Designing a nanobody against a Rhizobium histidine kinase

A binder for this histidine kinase, from an unclassified Rhizobium, has to cover exposed hydrophobic side chains on helices while accommodating the charged and polar groups around them. All structures and binding effects described here come from computation, and none has been measured.

The target, possibly a single domain of the protein: MSETNEFISEVTKAAHQLQTLGQDEAHHLILRSVTEIRTMRALVGIPANSNHDAVFDLLKIATSATRQTPGDLARALLMAADMMRTLDMVIDSRAAICLTGTCQSK

The starting nanobody: QVQLVESGGRLVQTGGSLRLSCAASGDISSIKIMGWFRQAPGKEREFVAAIWWGGPDTYYADSVAGRFTISRDNAKNTVALQMNSLKPEDTAIYYCAAIAESPSGRYYVYWGQGTQVTVSS

Backbone model:
Amino acid sequence: MSETNEFISEVTKAAHQLQTLGQDEAHHLILRSVTEIRTMRALVGIPANSNHDAVFDLLKIATSATRQTPGDLARALLMAADMMRTLDMVIDSRAAICLTGTCQSK
Amino acid sequence: QVQLVESGGRLVQTGGSLRLSCAASGDISSIKIMGWFRQAPGKEREFVAAIWWGGPDTYYADSVAGRFTISRDNAKNTVALQMNSLKPEDTAIYYCAAIAESPSGRYYVYWGQGTQVTVSS
Repeated sequence: MSETNEFISEVTKAAHQLQTLGQDEAHHLILRSVTEIRTMRALVGIPANSNHDAVFDLLKIATSATRQTPGDLARALLMAADMMRTLDMVIDSRAAICLTGTCQSK
Repeated sequence: QVQLVESGGRLVQTGGSLRLSCAASGDISSIKIMGWFRQAPGKEREFVAAIWWGGPDTYYADSVAGRFTISRDNAKNTVALQMNSLKPEDTAIYYCAAIAESPSGRYYVYWGQGTQVTVSS
């Protein structure tokens, strides 16, 4: 339903189309995922990690000059989707709590 | 549609410091992330550091964490890399990169021409 859920579905679908997925398309989706993950982390209130952040692995893959295998690209896409899915669940849970009036409205 | 020009690469001694600069021009509003990569002779290009264009968030490779600092000057559309405690292993051509979203919604990486850093023992 949400634009975020639609994008997560798009990334997941791309990961399952290994033999037809172009490297340029995979890199585009990974780079967009990196920006979405940052946006979602800001909404949750999670500070950005400067070291050992999985988003760093995604950036390395999406900026590589070396041709990656379809399997490598699929794993990166699935990792990105999993990260966004986890963040989306947290965002949804916090919104539901606030709607019931149990969030710290005071 | 983004052009990047690096500067500041030179010969320095082990333990020394050096500051690289990268000036961006063209579709500046399209830029989301700026960063630095490096390539030593005979090796693959590797990530060094990145900074979000719209905020203070930074990322560093393990090999440079604690020694290198990436920073941004929005007024001049520049990104800098302060490199301290330099080692011979830091010898490489350093490339500035920009990750940008085109008007069509596609994400691309733009590269500068590179600047040579040589760390002598």

Numbering runs sequentially along each chain, not by an antibody scheme. Mutations are always in the binder, and each round builds on, and is compared with, the best design so far.

1. In CDR3, Ile99 rests on target Leu31, while Tyr107 lies against target His28, Leu31, Arg32 and Thr35, hydrogen-bonding to Thr35 and, through backbone, to His28. What do I99L and Y107F do together? Result: The modelled interface deteriorates sharply. No reliable pose emerges, and this round cannot separate the two mutations.

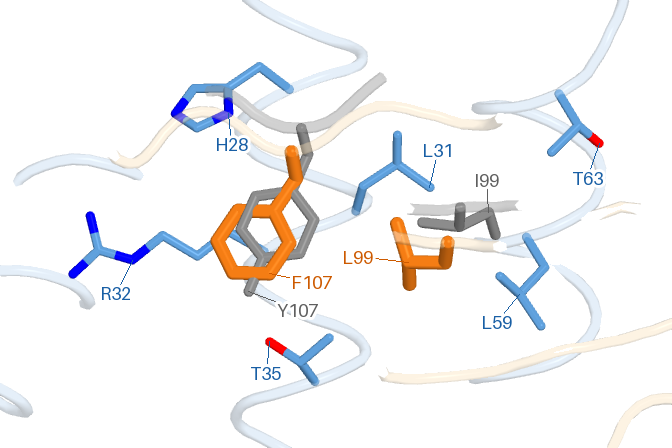
Y107F and I99L near target His28, Leu31, Arg32 and Thr35, with old side chains gray, new ones orange and target residues blue. The close-ups each come from a single predicted structure, whose polar contacts are dashed; the text follows the consensus of the predictions, so the two can differ.

2. Trp52 in CDR2 covers target Val34, Thr35 and Arg38, and Ile99 meets target Leu31. How does W52V with I99F fare? Result: The pair is strongly disfavored by the calculation. The binder's placement becomes uncertain; lost ring surface at 52, crowding at 99, or both could be responsible.

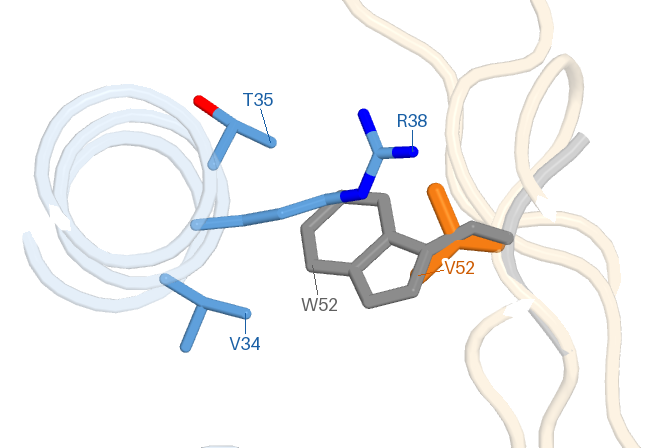
W52V, overlaid on the earlier pose, with target Val34, Thr35 and Arg38.

3. Tyr108 in CDR3 only grazes target Leu31. What follows from Y108M? Result: Computed binding goes up, and the mutation is kept. Methionine also just brushes Leu31, and binder Asp57 loses contact with target Ala48, so the contacts do not explain the gain.

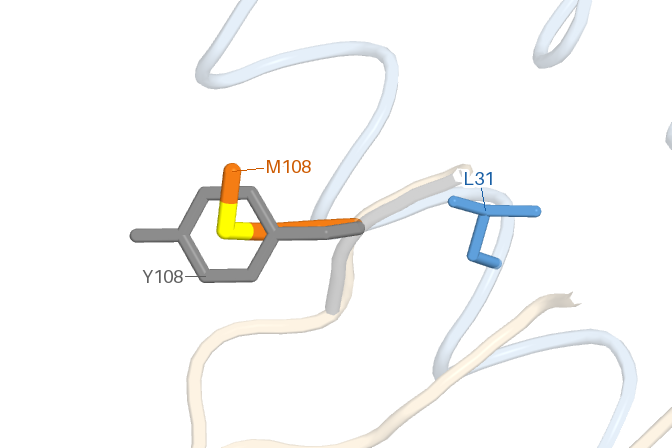
Y108M beside target Leu31.

4. Arg106 in CDR3 forms a salt bridge with target Glu25 and leans on target His28, while Tyr107 spans the helix from His28 to Thr35. What about R106K with Y107R? Result: This is predicted to impair binding severely. No dependable pose is found. Lysine keeps the charge, but an arginine at 107 might be repelled by target Arg32; neither effect is isolated.

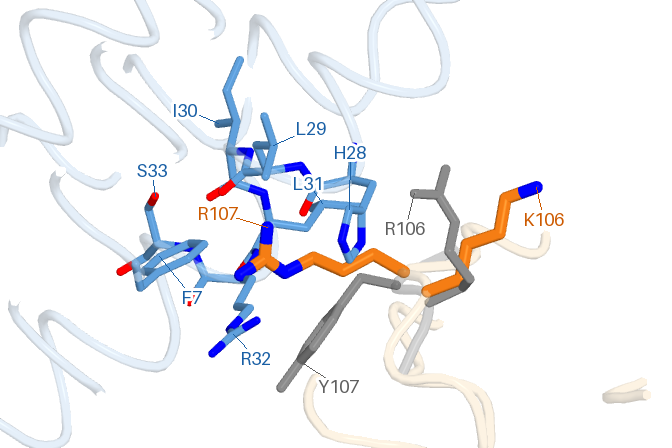
Y107R and R106K, overlaid on the earlier pose, with target His28, Leu31 and Arg32.

5. Arg106 pairs with target Glu25, and Val109, also in CDR3, touches target Leu31. How do R106T and V109H perform? Result: They are expected to hurt badly. The model cannot settle on a pose. Threonine gives up the charge pair and histidine brings polarity to a hydrophobic contact, and either could matter.

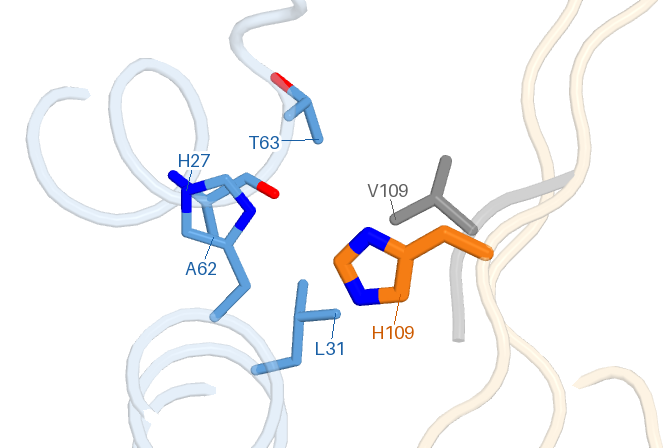
V109H, overlaid on the earlier pose, with target His27, Leu31, Ala62 and Thr63.

6. Ile99 sits against target Leu31. What does I99L do alone? Result: Computed binding is essentially unchanged, and Ile99 stays. Leucine reaches target Leu31 and Thr35, while Trp52 loses target Val34 and Tyr107 loses its hydrogen bond to Thr35. This tolerance casts suspicion on Y107F in round 1, though the background there differs slightly.

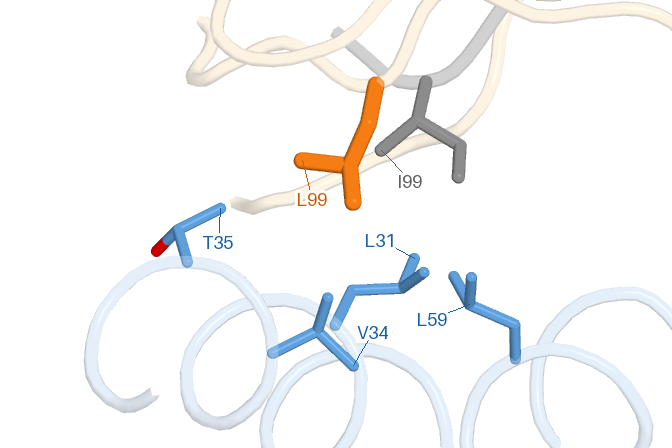
I99L among target Leu31, Val34, Thr35 and Leu59.

7. Gly105 in CDR3 makes only glancing contact with target His28. What is the effect of G105Y? Result: Computed binding goes down steeply. With no trustworthy pose, the cause is unclear, although glycine can adopt backbone angles that other residues resist.

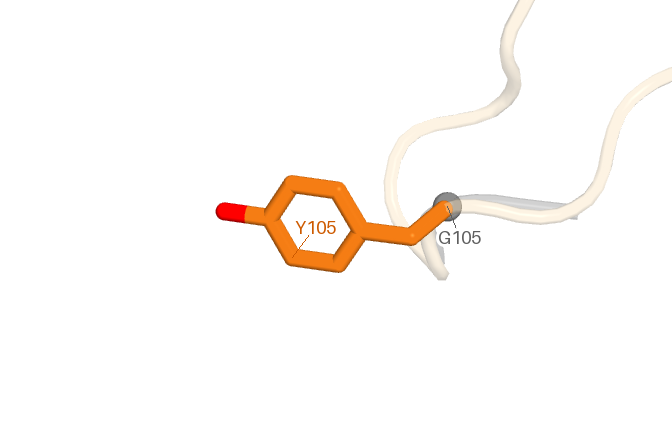
G105Y, with no target residue near enough to draw.

8. How does G105Q behave at the same spot on the fringe of target His28? Result: It is disfavored by the calculation, though less than tyrosine. Glutamine still only skims His28, so it may constrain the loop while offering nothing in return.

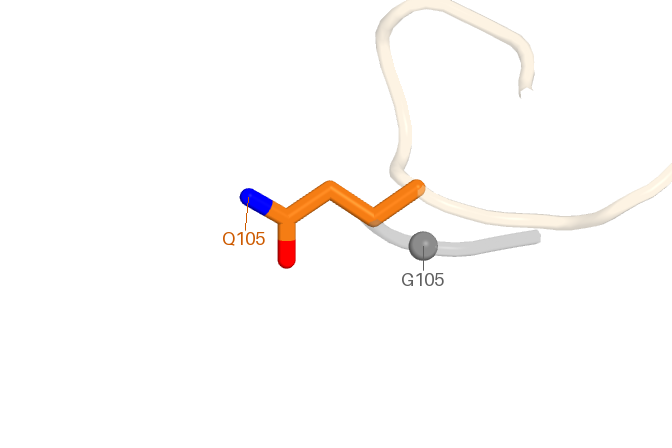
G105Q, with no target residue in drawing range.

9. Ile33 in CDR1 brushes target Val34, and Trp52 lies across target Val34, Thr35 and Arg38. What happens with I33Y and W52D? Result: The modelled interface deteriorates greatly. No clear pose remains. Losing the indole's broad surface is a plausible cause, but the added bulk at 33 may contribute.

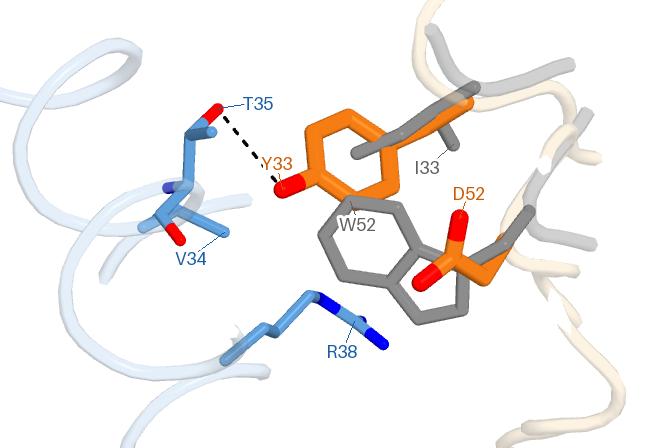
I33Y and W52D with target Val34, Thr35 and Arg38.

10. Gly105 is at the edge of target His28. What does G105N bring? Result: The mutation is predicted to impair binding. Asparagine hardly meets His28, and a new contact between binder Glu44 and target Thr66 does not compensate. Together, the substitutions at 105 suggest that the loop needs glycine's flexibility or small size.

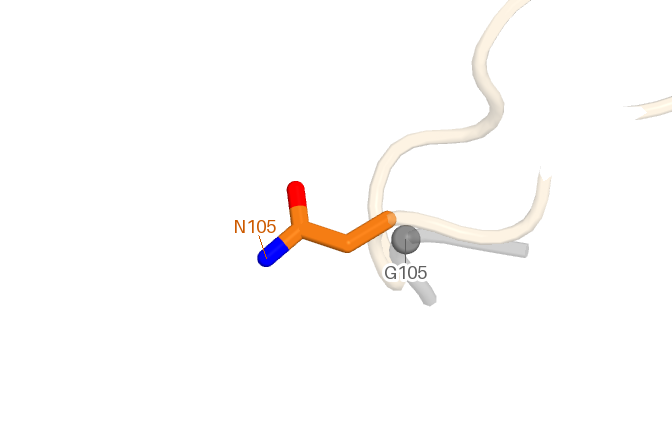
G105N, with no target residue close enough to show.

11. Tyr107 covers the target helix from His28 to Thr35, and Val109 adjoins target Leu31. How do Y107I and V109M fare? Result: Computed binding goes down by a wide margin. The pose is unresolved. Isoleucine probably cannot replace a flat ring, although methionine's share is unknown.

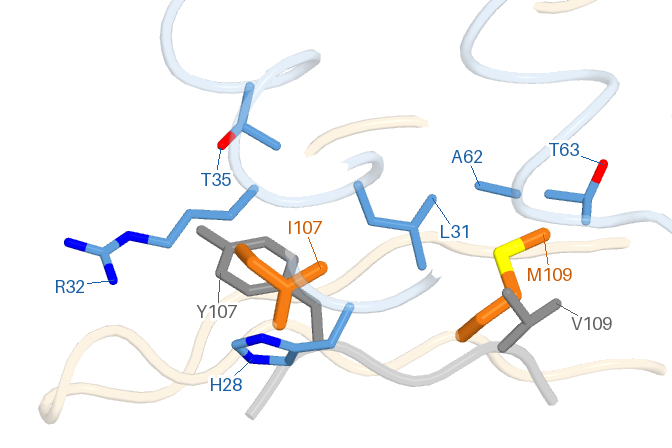
Y107I and V109M near target His28, Leu31, Arg32, Thr35 and Thr63.

12. In CDR2, Gly54 has no lasting target contact, and Asp57 forms a salt bridge with target Arg38. What comes of G54T with D57E? Result: The modelled interface improves, and both are carried forward. Thr54 makes a backbone hydrogen bond to Arg38, while the longer Glu57 keeps the salt bridge and also nestles against that arginine. Binder Tyr59 gains target Leu59, and binder Tyr60 gains a backbone hydrogen bond to target Asn51. Fuller engagement of Arg38 may be the reason, but neither mutation can be credited alone.

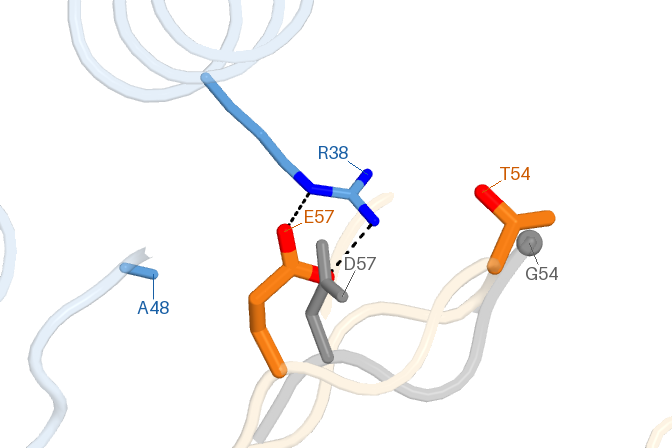
D57E and G54T with target Arg38 and Ala48.

13. Tyr59 in CDR2 now rests on target Phe56 and Leu59. What does Y59V do? Result: It is expected to hurt. Valine keeps Phe56 but loses Leu59, and Tyr60's bond to target Asn51 disappears. Binder Ala61 and Trp111 pick up target Phe56 and Thr63, respectively, yet valine seems too short to replace the ring.

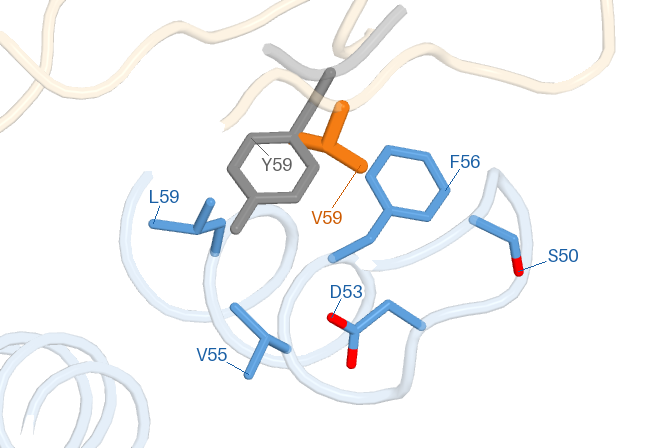
Y59V with target Asp53, Val55, Phe56 and Leu59.

14. Thr54 has a backbone hydrogen bond to target Arg38, and Ile99 contacts target Leu31. What is the outcome of T54E with I99T? Result: The calculation disfavors the pair. Both contacts persist and binder Ile33 gains target Leu59, so the contacts offer no clear explanation. Polar threonine may be a poorer partner for Leu31, but it is not tested alone.

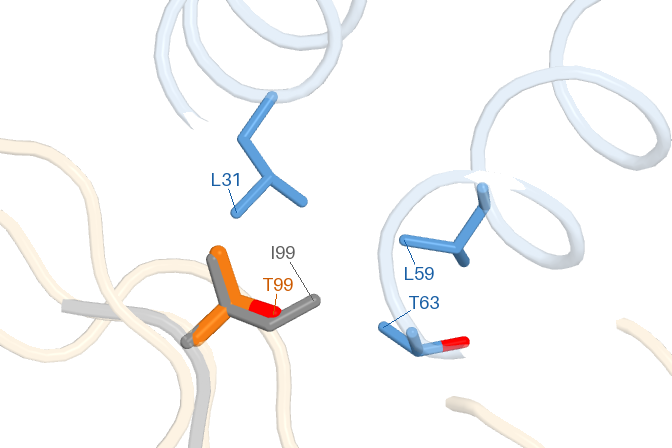
I99T with target Leu31, Leu59 and Thr63.

15. Ala50 in CDR2 makes no consistent contact with the target. How does A50P perform? Result: It is predicted to improve binding and is retained. Proline settles against target Phe56 and Leu59. Binder Ile33 and Phe47 also reach that leucine, while Tyr59 lets go of it. The compact, nonpolar ring probably fills a gap over this hydrophobic patch.

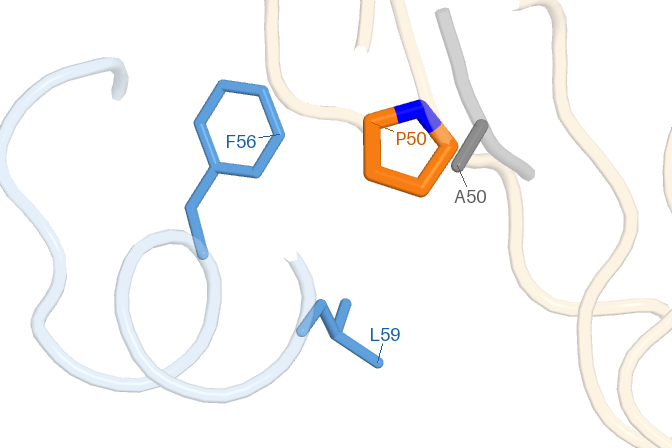
A50P beside target Phe56 and Leu59.

16. Trp52 still spans target Val34, Thr35 and Arg38. What does W52D do by itself? Result: Computed binding goes down sharply. Aspartate forms a salt bridge with Arg38 but abandons Val34 and Thr35. Thr54 loses its bond to Arg38 and Ile33 loses target Leu59, although binder Glu44, Val109 and Trp111 gain contacts. An extra charge pair apparently cannot replace the indole's broad coverage.

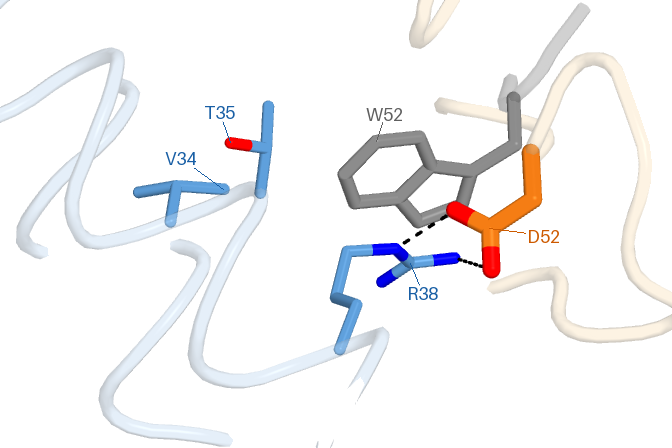
W52D with target Val34, Thr35 and Arg38.

17. Ile99 and Tyr107 share target Leu31, and the tyrosine also hydrogen-bonds to target Thr35. What about I99A with Y107W? Result: The pair is strongly disfavored by the calculation. Alanine scarcely reaches Leu31, and Ile33 loses target Leu59. Tryptophan preserves the tyrosine's packing and backbone bond but not the hydrogen bond to Thr35. A cavity at 99, a poorer fit at 107, or both may be at fault.

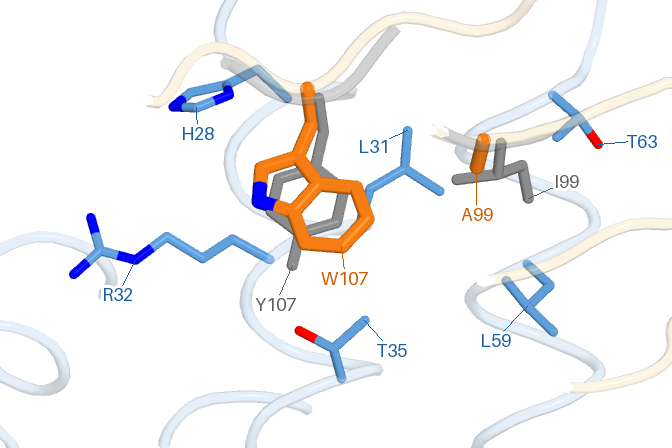
Y107W and I99A near target His28, Leu31, Arg32, Thr35 and Leu59.

18. Tyr107 lies along target His28, Leu31, Arg32 and Thr35. What follows from Y107T alone? Result: The modelled interface deteriorates drastically. Threonine keeps the backbone bond to His28 but packs only against Leu31, and a new hydrogen bond from binder Glu44 to target Thr66 does not make up for it. A hydroxyl without the ring's reach seems insufficient.

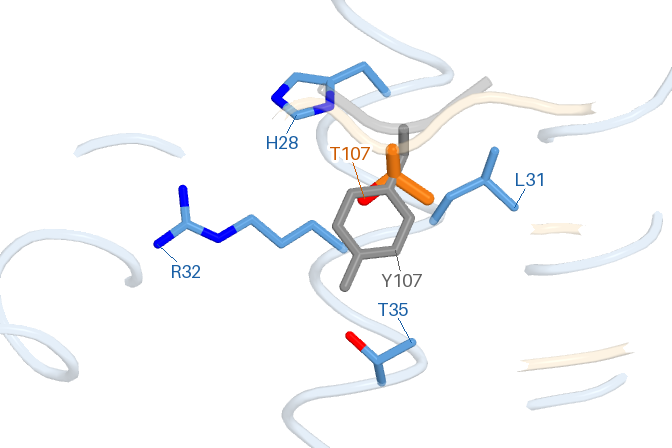
Y107T with target His28, Leu31, Arg32 and Thr35.

19. Thr54 holds target Arg38 through a backbone hydrogen bond. What is the effect of T54D? Result: Computed binding stays about level, and Thr54 remains. Aspartate trades that bond for a salt bridge with Arg38, perhaps adding little because Glu57 already pairs with the charge.

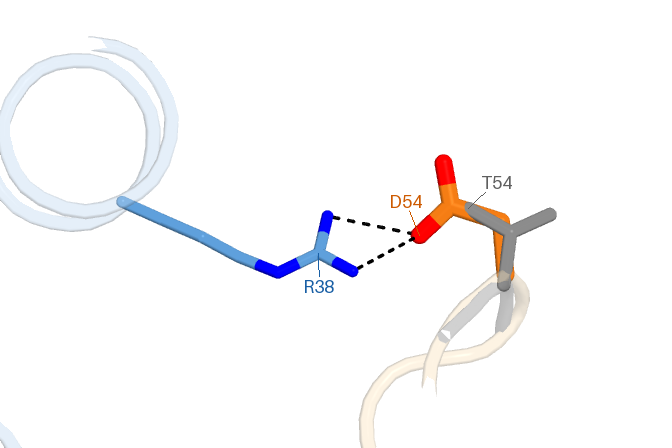
T54D beside target Arg38.

The best design overall carries Y108M, G54T, D57E and A50P. It has a confidently modelled interface and is predicted to bind far better than the starting nanobody.

Its sequence: QVQLVESGGRLVQTGGSLRLSCAASGDISSIKIMGWFRQAPGKEREFVAPIWWTGPETYYADSVAGRFTISRDNAKNTVALQMNSLKPEDTAIYYCAAIAESPSGRYMVYWGQGTQVTVSS

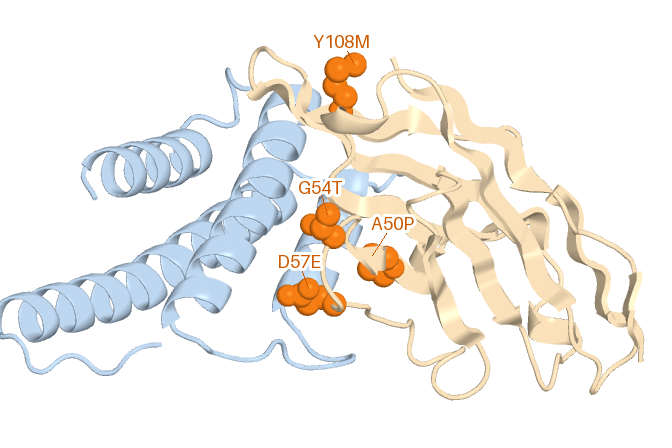
The final complex, with the target pale blue, the binder pale orange and side chains that differ from the start as orange spheres.

The predictions favor broad aromatic cover on the target helix running from His28 to Arg38, supplied by binder Tyr107 and Trp52, with isoleucine or leucine at 99 against target Leu31. Target Phe56 suits the nonpolar surfaces of binder Pro50, Phe47 and Tyr59, and the first two also cover target Leu59. Target Arg38 is well served by Glu57 together with threonine or aspartate at 54. Binder Arg106 pairs with target Glu25, though its own worth is never isolated, and methionine is preferred to tyrosine at 108 for reasons the contacts leave open.

The calculations argue against shrinking the aromatic residues at 52, 59 and 107, against replacing Gly105, and against giving up broad packing to gain a salt bridge.